# Interface substitutions in a minibinder against a family 2 glycosyltransferase

The starting design was a 93-residue minibinder set against loops and a helix of a glycosyltransferase family 2 protein from Paenibacillaceae. However plausible, all structures and binding effects described here were computed, not measured.

Target sequence: MNRTAGKGVTIITATIRPEHIHDIFYNYARQKWEAKELIIILNKDSLNMEDYLELAENYRAVRVFRLPESKSLGECLNFGVRKAKHSIIAKFDDDDYYGPHYIAEAMRAFWSSNADVVGKYSVHYYFPAKRKILLTNKSQRPHRFVRKIAGATIMFKKRVFPKAKFVRASLGTDVLFLAACRRHGYLIYTTTSYNFAAIRKPDSKSHTWQITERQMFAKRDSRVIAKSNYRAYVNRPVNRLQKP

Starting binder sequence: FDFDIEVDDEDITPVSFDDDSDFKLPDGAILLLIYLPPSSDDDDSSKKKQSEYVLAFQLPNGEINFMDGDVFEEDGKLKYRSFDDDEVTFTIN

Binder F83 rested among target Y121, K148, I149 and A150, while binder F66 lay against target A169 and L176. Binder L36, P37 and S39 met the helical target residues R183 and H184. Around these contacts, acidic binder side chains formed salt bridges with target arginines and lysines. Each design below was built on and compared with the baseline, the best design up to that point.

## 1. F83I

Binder loop residue F83, which touched target Y121, K148, I149 and A150, was replaced by isoleucine. The design ranked lower and was dropped. I83 kept the backbone hydrogen bond to Y121 but no longer reached I149 or A150, suggesting that it was too small for the site. Binder D2 and D86 also lost their salt bridges.

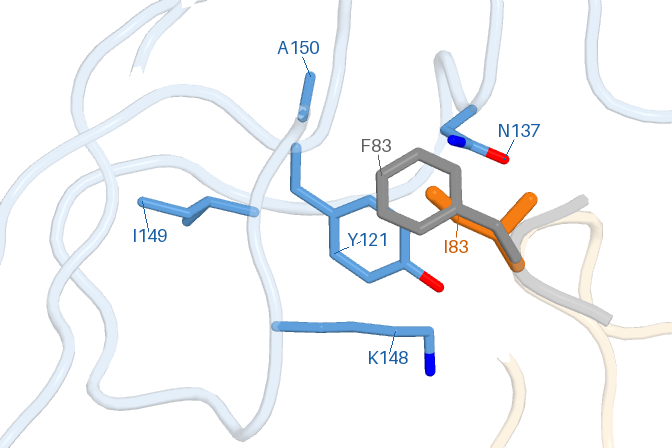
F83I with target Y121, N137, K148, I149 and A150, showing the old side chain in gray, the new one in orange and target residues in blue. Dashes in these pictures mark polar contacts in a single prediction; the discussion ignores those that don't recur across predictions.

## 2. R81I

R81, in binder strand 6, had no persistent contact with the target. With isoleucine there, the design scored far below the baseline and could not be placed reliably on the target. Direct contacts did not explain this, although the arginine may have supported the fold of this very acidic binder.

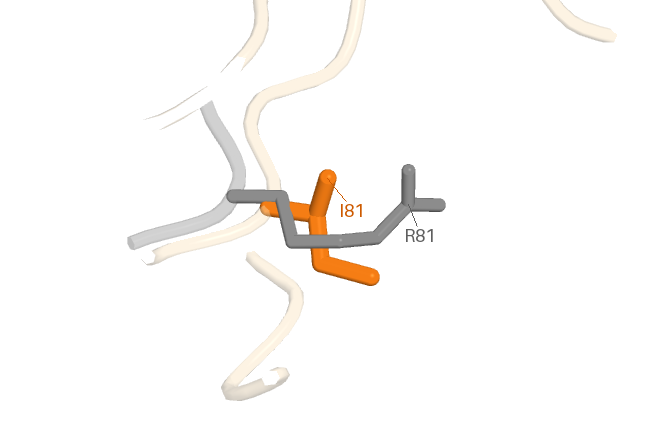
R81I, with no target residue near enough to be drawn.

## 3. L36Q + D42L + F66L

Binder L36 in strand 2 lay against target R183, and loop residue D42 paired with target K163. F66 in strand 4 touched target A169 and L176 and shared a backbone hydrogen bond with L171. Replacing all three was computed to be strongly unfavorable. No dependable binding mode emerged. Loss of nonpolar surface or of the salt bridge could have contributed, but the effects could not be separated.

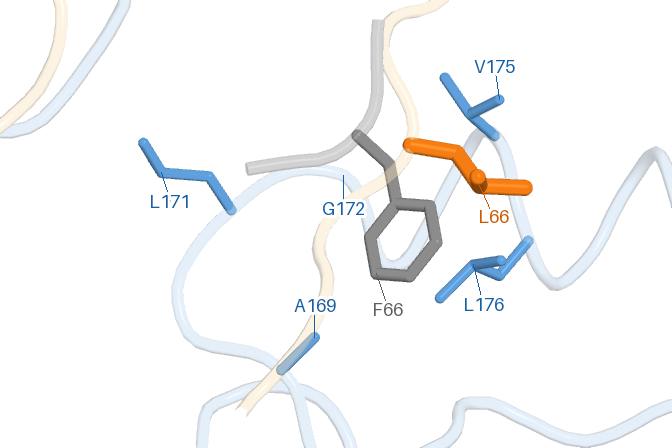
F66L beside target A169, L171, G172, V175 and L176.

## 4. S16T

Binder loop residue S16, which did not consistently touch the target, became threonine. Predicted affinity was essentially unchanged, and serine was kept. T16 formed no lasting contact either, so its extra methyl group probably had little bearing on the interface.

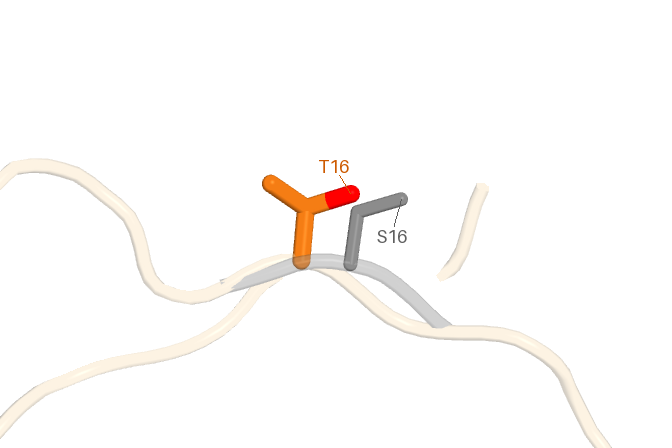
S16T, with no target residue in drawing range.

## 5. P37K + Q50N + F83I

Three binder loop positions changed together. The P37 backbone hydrogen-bonded to target R183, Q50 grazed target R147, R182 and R183, and F83 occupied the site beside target Y121. The design ranked far lower, and its position on the target was uncertain. F83I alone had cost less on this baseline, so one or both of the other substitutions probably added to the penalty.

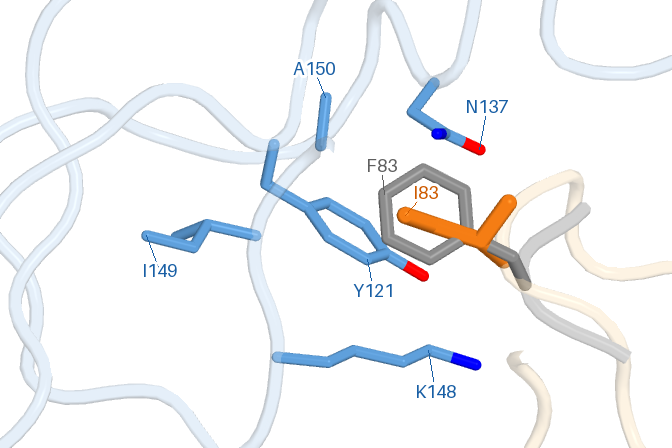
F83I among target Y121, N137, K148, I149 and A150.

## 6. P37L

Leucine replaced binder P37, whose backbone bonded to target R183. Predicted affinity decreased, so proline stayed. The hydrogen bond survived, but packing was lost between binder S39 and target H184 and between binder D68 and target V175. Proline restricts backbone motion and may have held the loop in a useful shape.

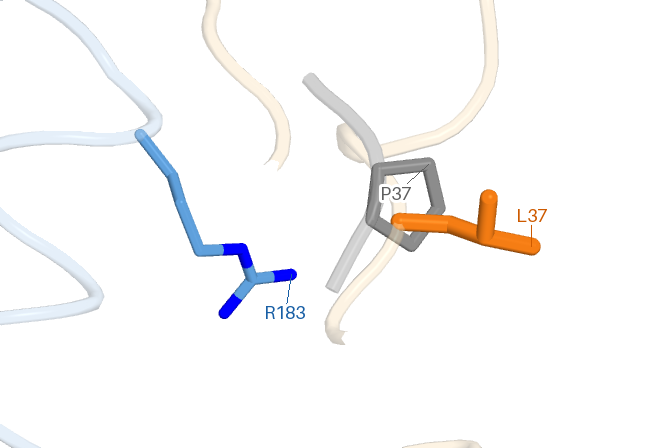
P37L next to target R183.

## 7. L36W + S39V + D42Y

In the baseline, binder L36 touched target R183, S39 hydrogen-bonded to target H184, and D42 formed a salt bridge with target K163. The triple substitution scored below the baseline and was discarded. W36 still met R183 and V39 lay against R183 and H184, but Y42 found no regular partner. The lost hydrogen bond and salt bridge may have outweighed the added packing, though no single substitution could be blamed.

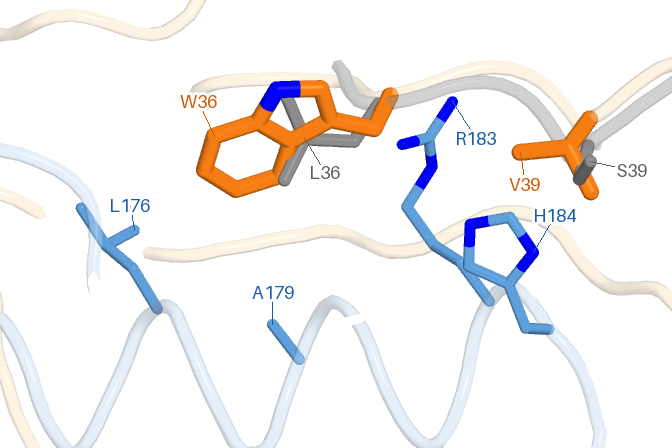
L36W and S39V with target L176, A179, R183 and H184.

## 8. I64V

I64, in binder strand 4, made only glancing contact with target S170 and L171. Shortening it to valine increased predicted affinity, and this design became the baseline. V64 remained just as marginal to the interface. Elsewhere, binder D4 gained contact with target R168, and binder K47 approached the like-charged target R159. The benefit was probably indirect, perhaps from a small adjustment in how the strand settled.

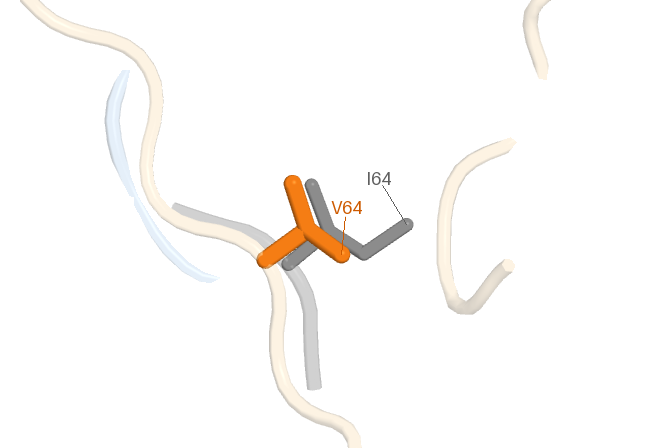
I64V, with no target residue close enough to appear.

## 9. F83I

On the V64 baseline, binder F83 touched target Y121, K148, I149 and A150, and its backbone bonded to Y121 and N137. Isoleucine ranked far lower here and was not kept. It retained only the Y121 and K148 contacts, and binder S39 lost its hydrogen bond to target H184. A branched aliphatic side chain again seemed unable to cover the same surface as the ring.

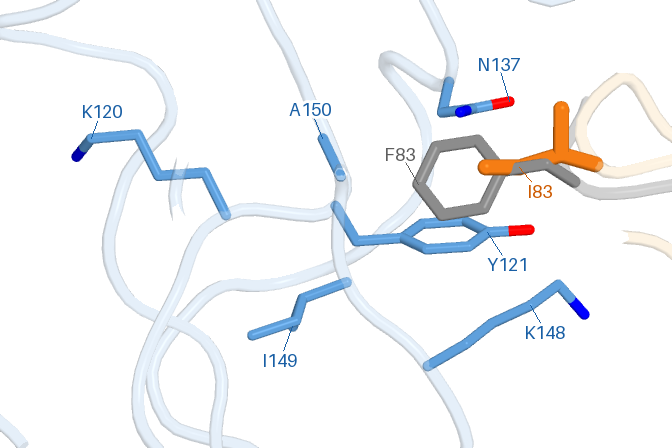
F83I with target K120, Y121, N137, K148, I149 and A150.

## 10. L36K

Binder L36, the strand 2 residue resting against target R183, was changed to lysine. The substitution was computed to be highly unfavorable, and the complex could not be modelled with confidence. A positive charge beside an arginine probably introduced repulsion where leucine had offered a nonpolar surface.

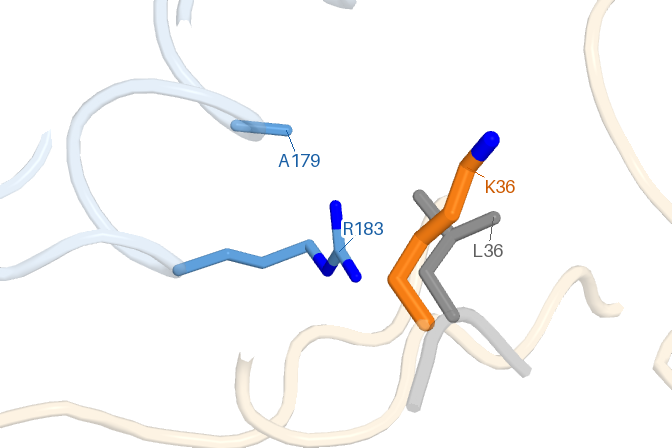
L36K near target A179 and R183.

## 11. D4V

In the current baseline, binder loop residue D4 engaged target R168 through packing, a salt bridge and a hydrogen bond between backbones. With valine in its place, the design ranked lower and was set aside. V4 still touched R168, but both polar interactions disappeared, as did the salt bridge from binder D2. The aspartate apparently helped anchor the binder's N-terminus.

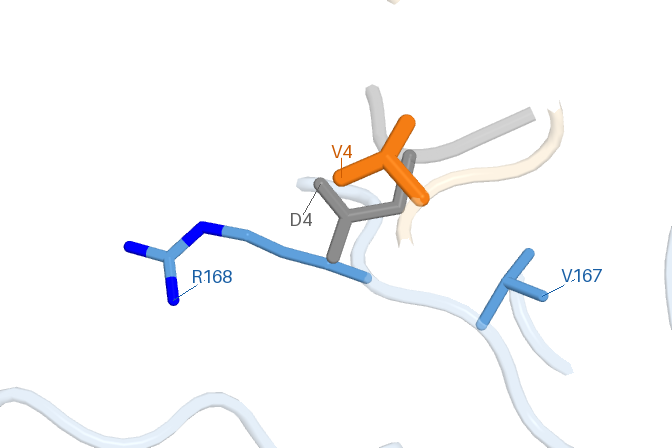
D4V alongside target V167 and R168.

## 12. K24E + S82A + D84N

Binder loop residue K24 had no regular target partner, S82 in strand 6 brushed target Y121 and K148, and loop residue D84 formed a salt bridge with target K219. The combined design scored above the baseline and replaced it.

E24 lightly touched target W209 and Q215, A82 made no lasting contact, and N84 stayed against K219 without the salt bridge. Target K148 switched its salt bridge from binder D70 to D68. Binder V64 gained a backbone hydrogen bond to target S170 and binder D85 reached K219, while binder F83 lost its hydrogen bond to Y121. This rearrangement may have underlain the gain, which could not be assigned to any one substitution.

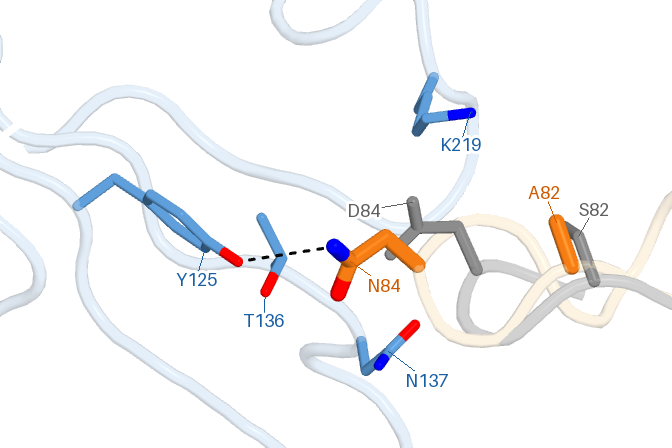
D84N and S82A with target Y125, T136, N137 and K219.

## 13. L25F + K48R + V54L

All three original binder residues made faint contacts: loop residue L25 with target W209, loop residue K48 with target R182 and G185, and V54 in strand 3 with target L176 and A179. The design ranked about level with the baseline and was not adopted. L54 made firmer contact with A179, F25 lost touch with W209, and R48 remained peripheral. Gains and losses, including several exchanged polar contacts elsewhere, may have cancelled.

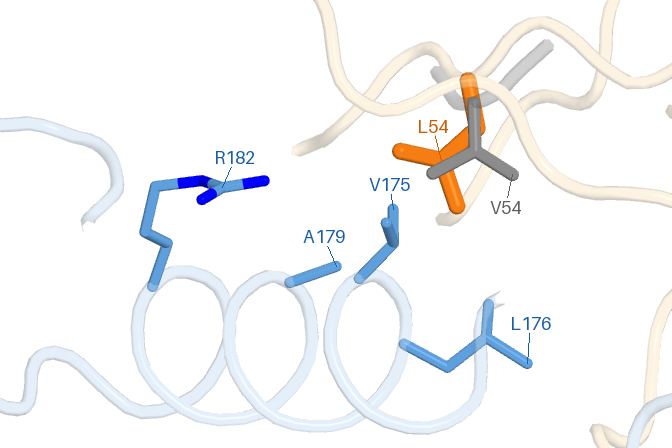
V54L facing target V175, L176, A179 and R182.

## 14. F83I

Now flanked by A82 and N84, binder F83 still lay against target Y121, K148, I149 and A150, with a backbone hydrogen bond to N137. On substitution with isoleucine, predicted affinity decreased sharply, and phenylalanine was retained. Only the K148 contact and the N137 bond persisted, and binder D68 lost its salt bridge to K148. The new neighbors evidently did not compensate for the missing ring.

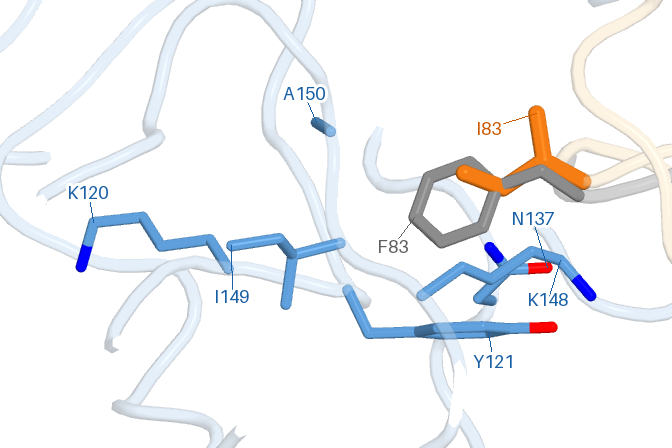
F83I surrounded by target K120, Y121, N137, K148, I149 and A150.

## 15. S39P

Binder loop residue S39, which by now touched target H184 without hydrogen-bonding to it, became proline. The design ranked higher and was carried forward. P39 rested against both R183 and H184, although binder V64, D70 and N84 lost contacts elsewhere. Proline may have added nonpolar surface while stiffening the loop. Valine had reached the same target residues in the lower-ranked design 7, but its effect there was entangled with other substitutions.

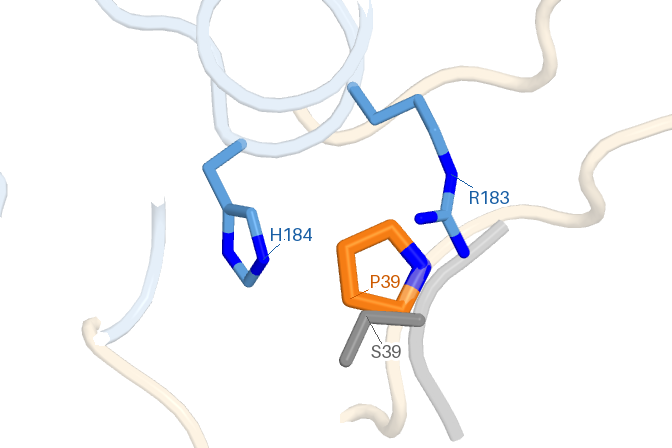
S39P beside target R183 and H184.

## The final design and what the target favors

Design 15 was the best overall, differing from the start by K24E + S39P + I64V + S82A + D84N. It ranked far higher than the starting design, and its interface was predicted with confidence.

Final binder sequence: FDFDIEVDDEDITPVSFDDDSDFELPDGAILLLIYLPPPSDDDDSSKKKQSEYVLAFQLPNGEVNFMDGDVFEEDGKLKYRAFNDDEVTFTIN

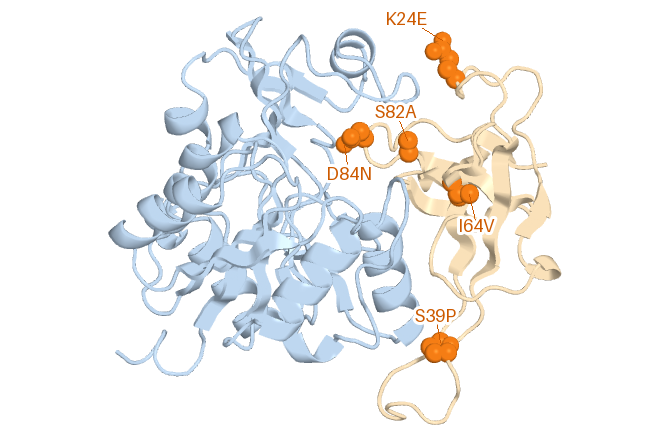
The whole final complex, with the target in pale blue, the binder in pale orange and side chains that differ from the start as orange spheres.

The predictions favored phenylalanine at binder position 83, spanning target Y121, K148, I149 and A150. Against target R183 and H184, they favored leucine at binder position 36 and prolines at 37 and 39. Aspartate was preferred at position 4, facing target R168, and valine over isoleucine at position 64. E24, A82 and N84 were supported only as a group.

Other contacts persisted without being tested individually. Binder F66 covered a nonpolar patch at target A169 and L176, binder P26 and F57 met target W209, and binder E52 paired with target R147 and R182. Overall, the models favored aromatic and aliphatic anchors surrounded by acidic side chains that matched the target's basic residues.

The predictions argued against isoleucine at binder position 83, lysine at 36, leucine at 37 and valine at 4. They also disfavored replacing binder R81 with isoleucine, so a residue without target contacts was not necessarily free to change.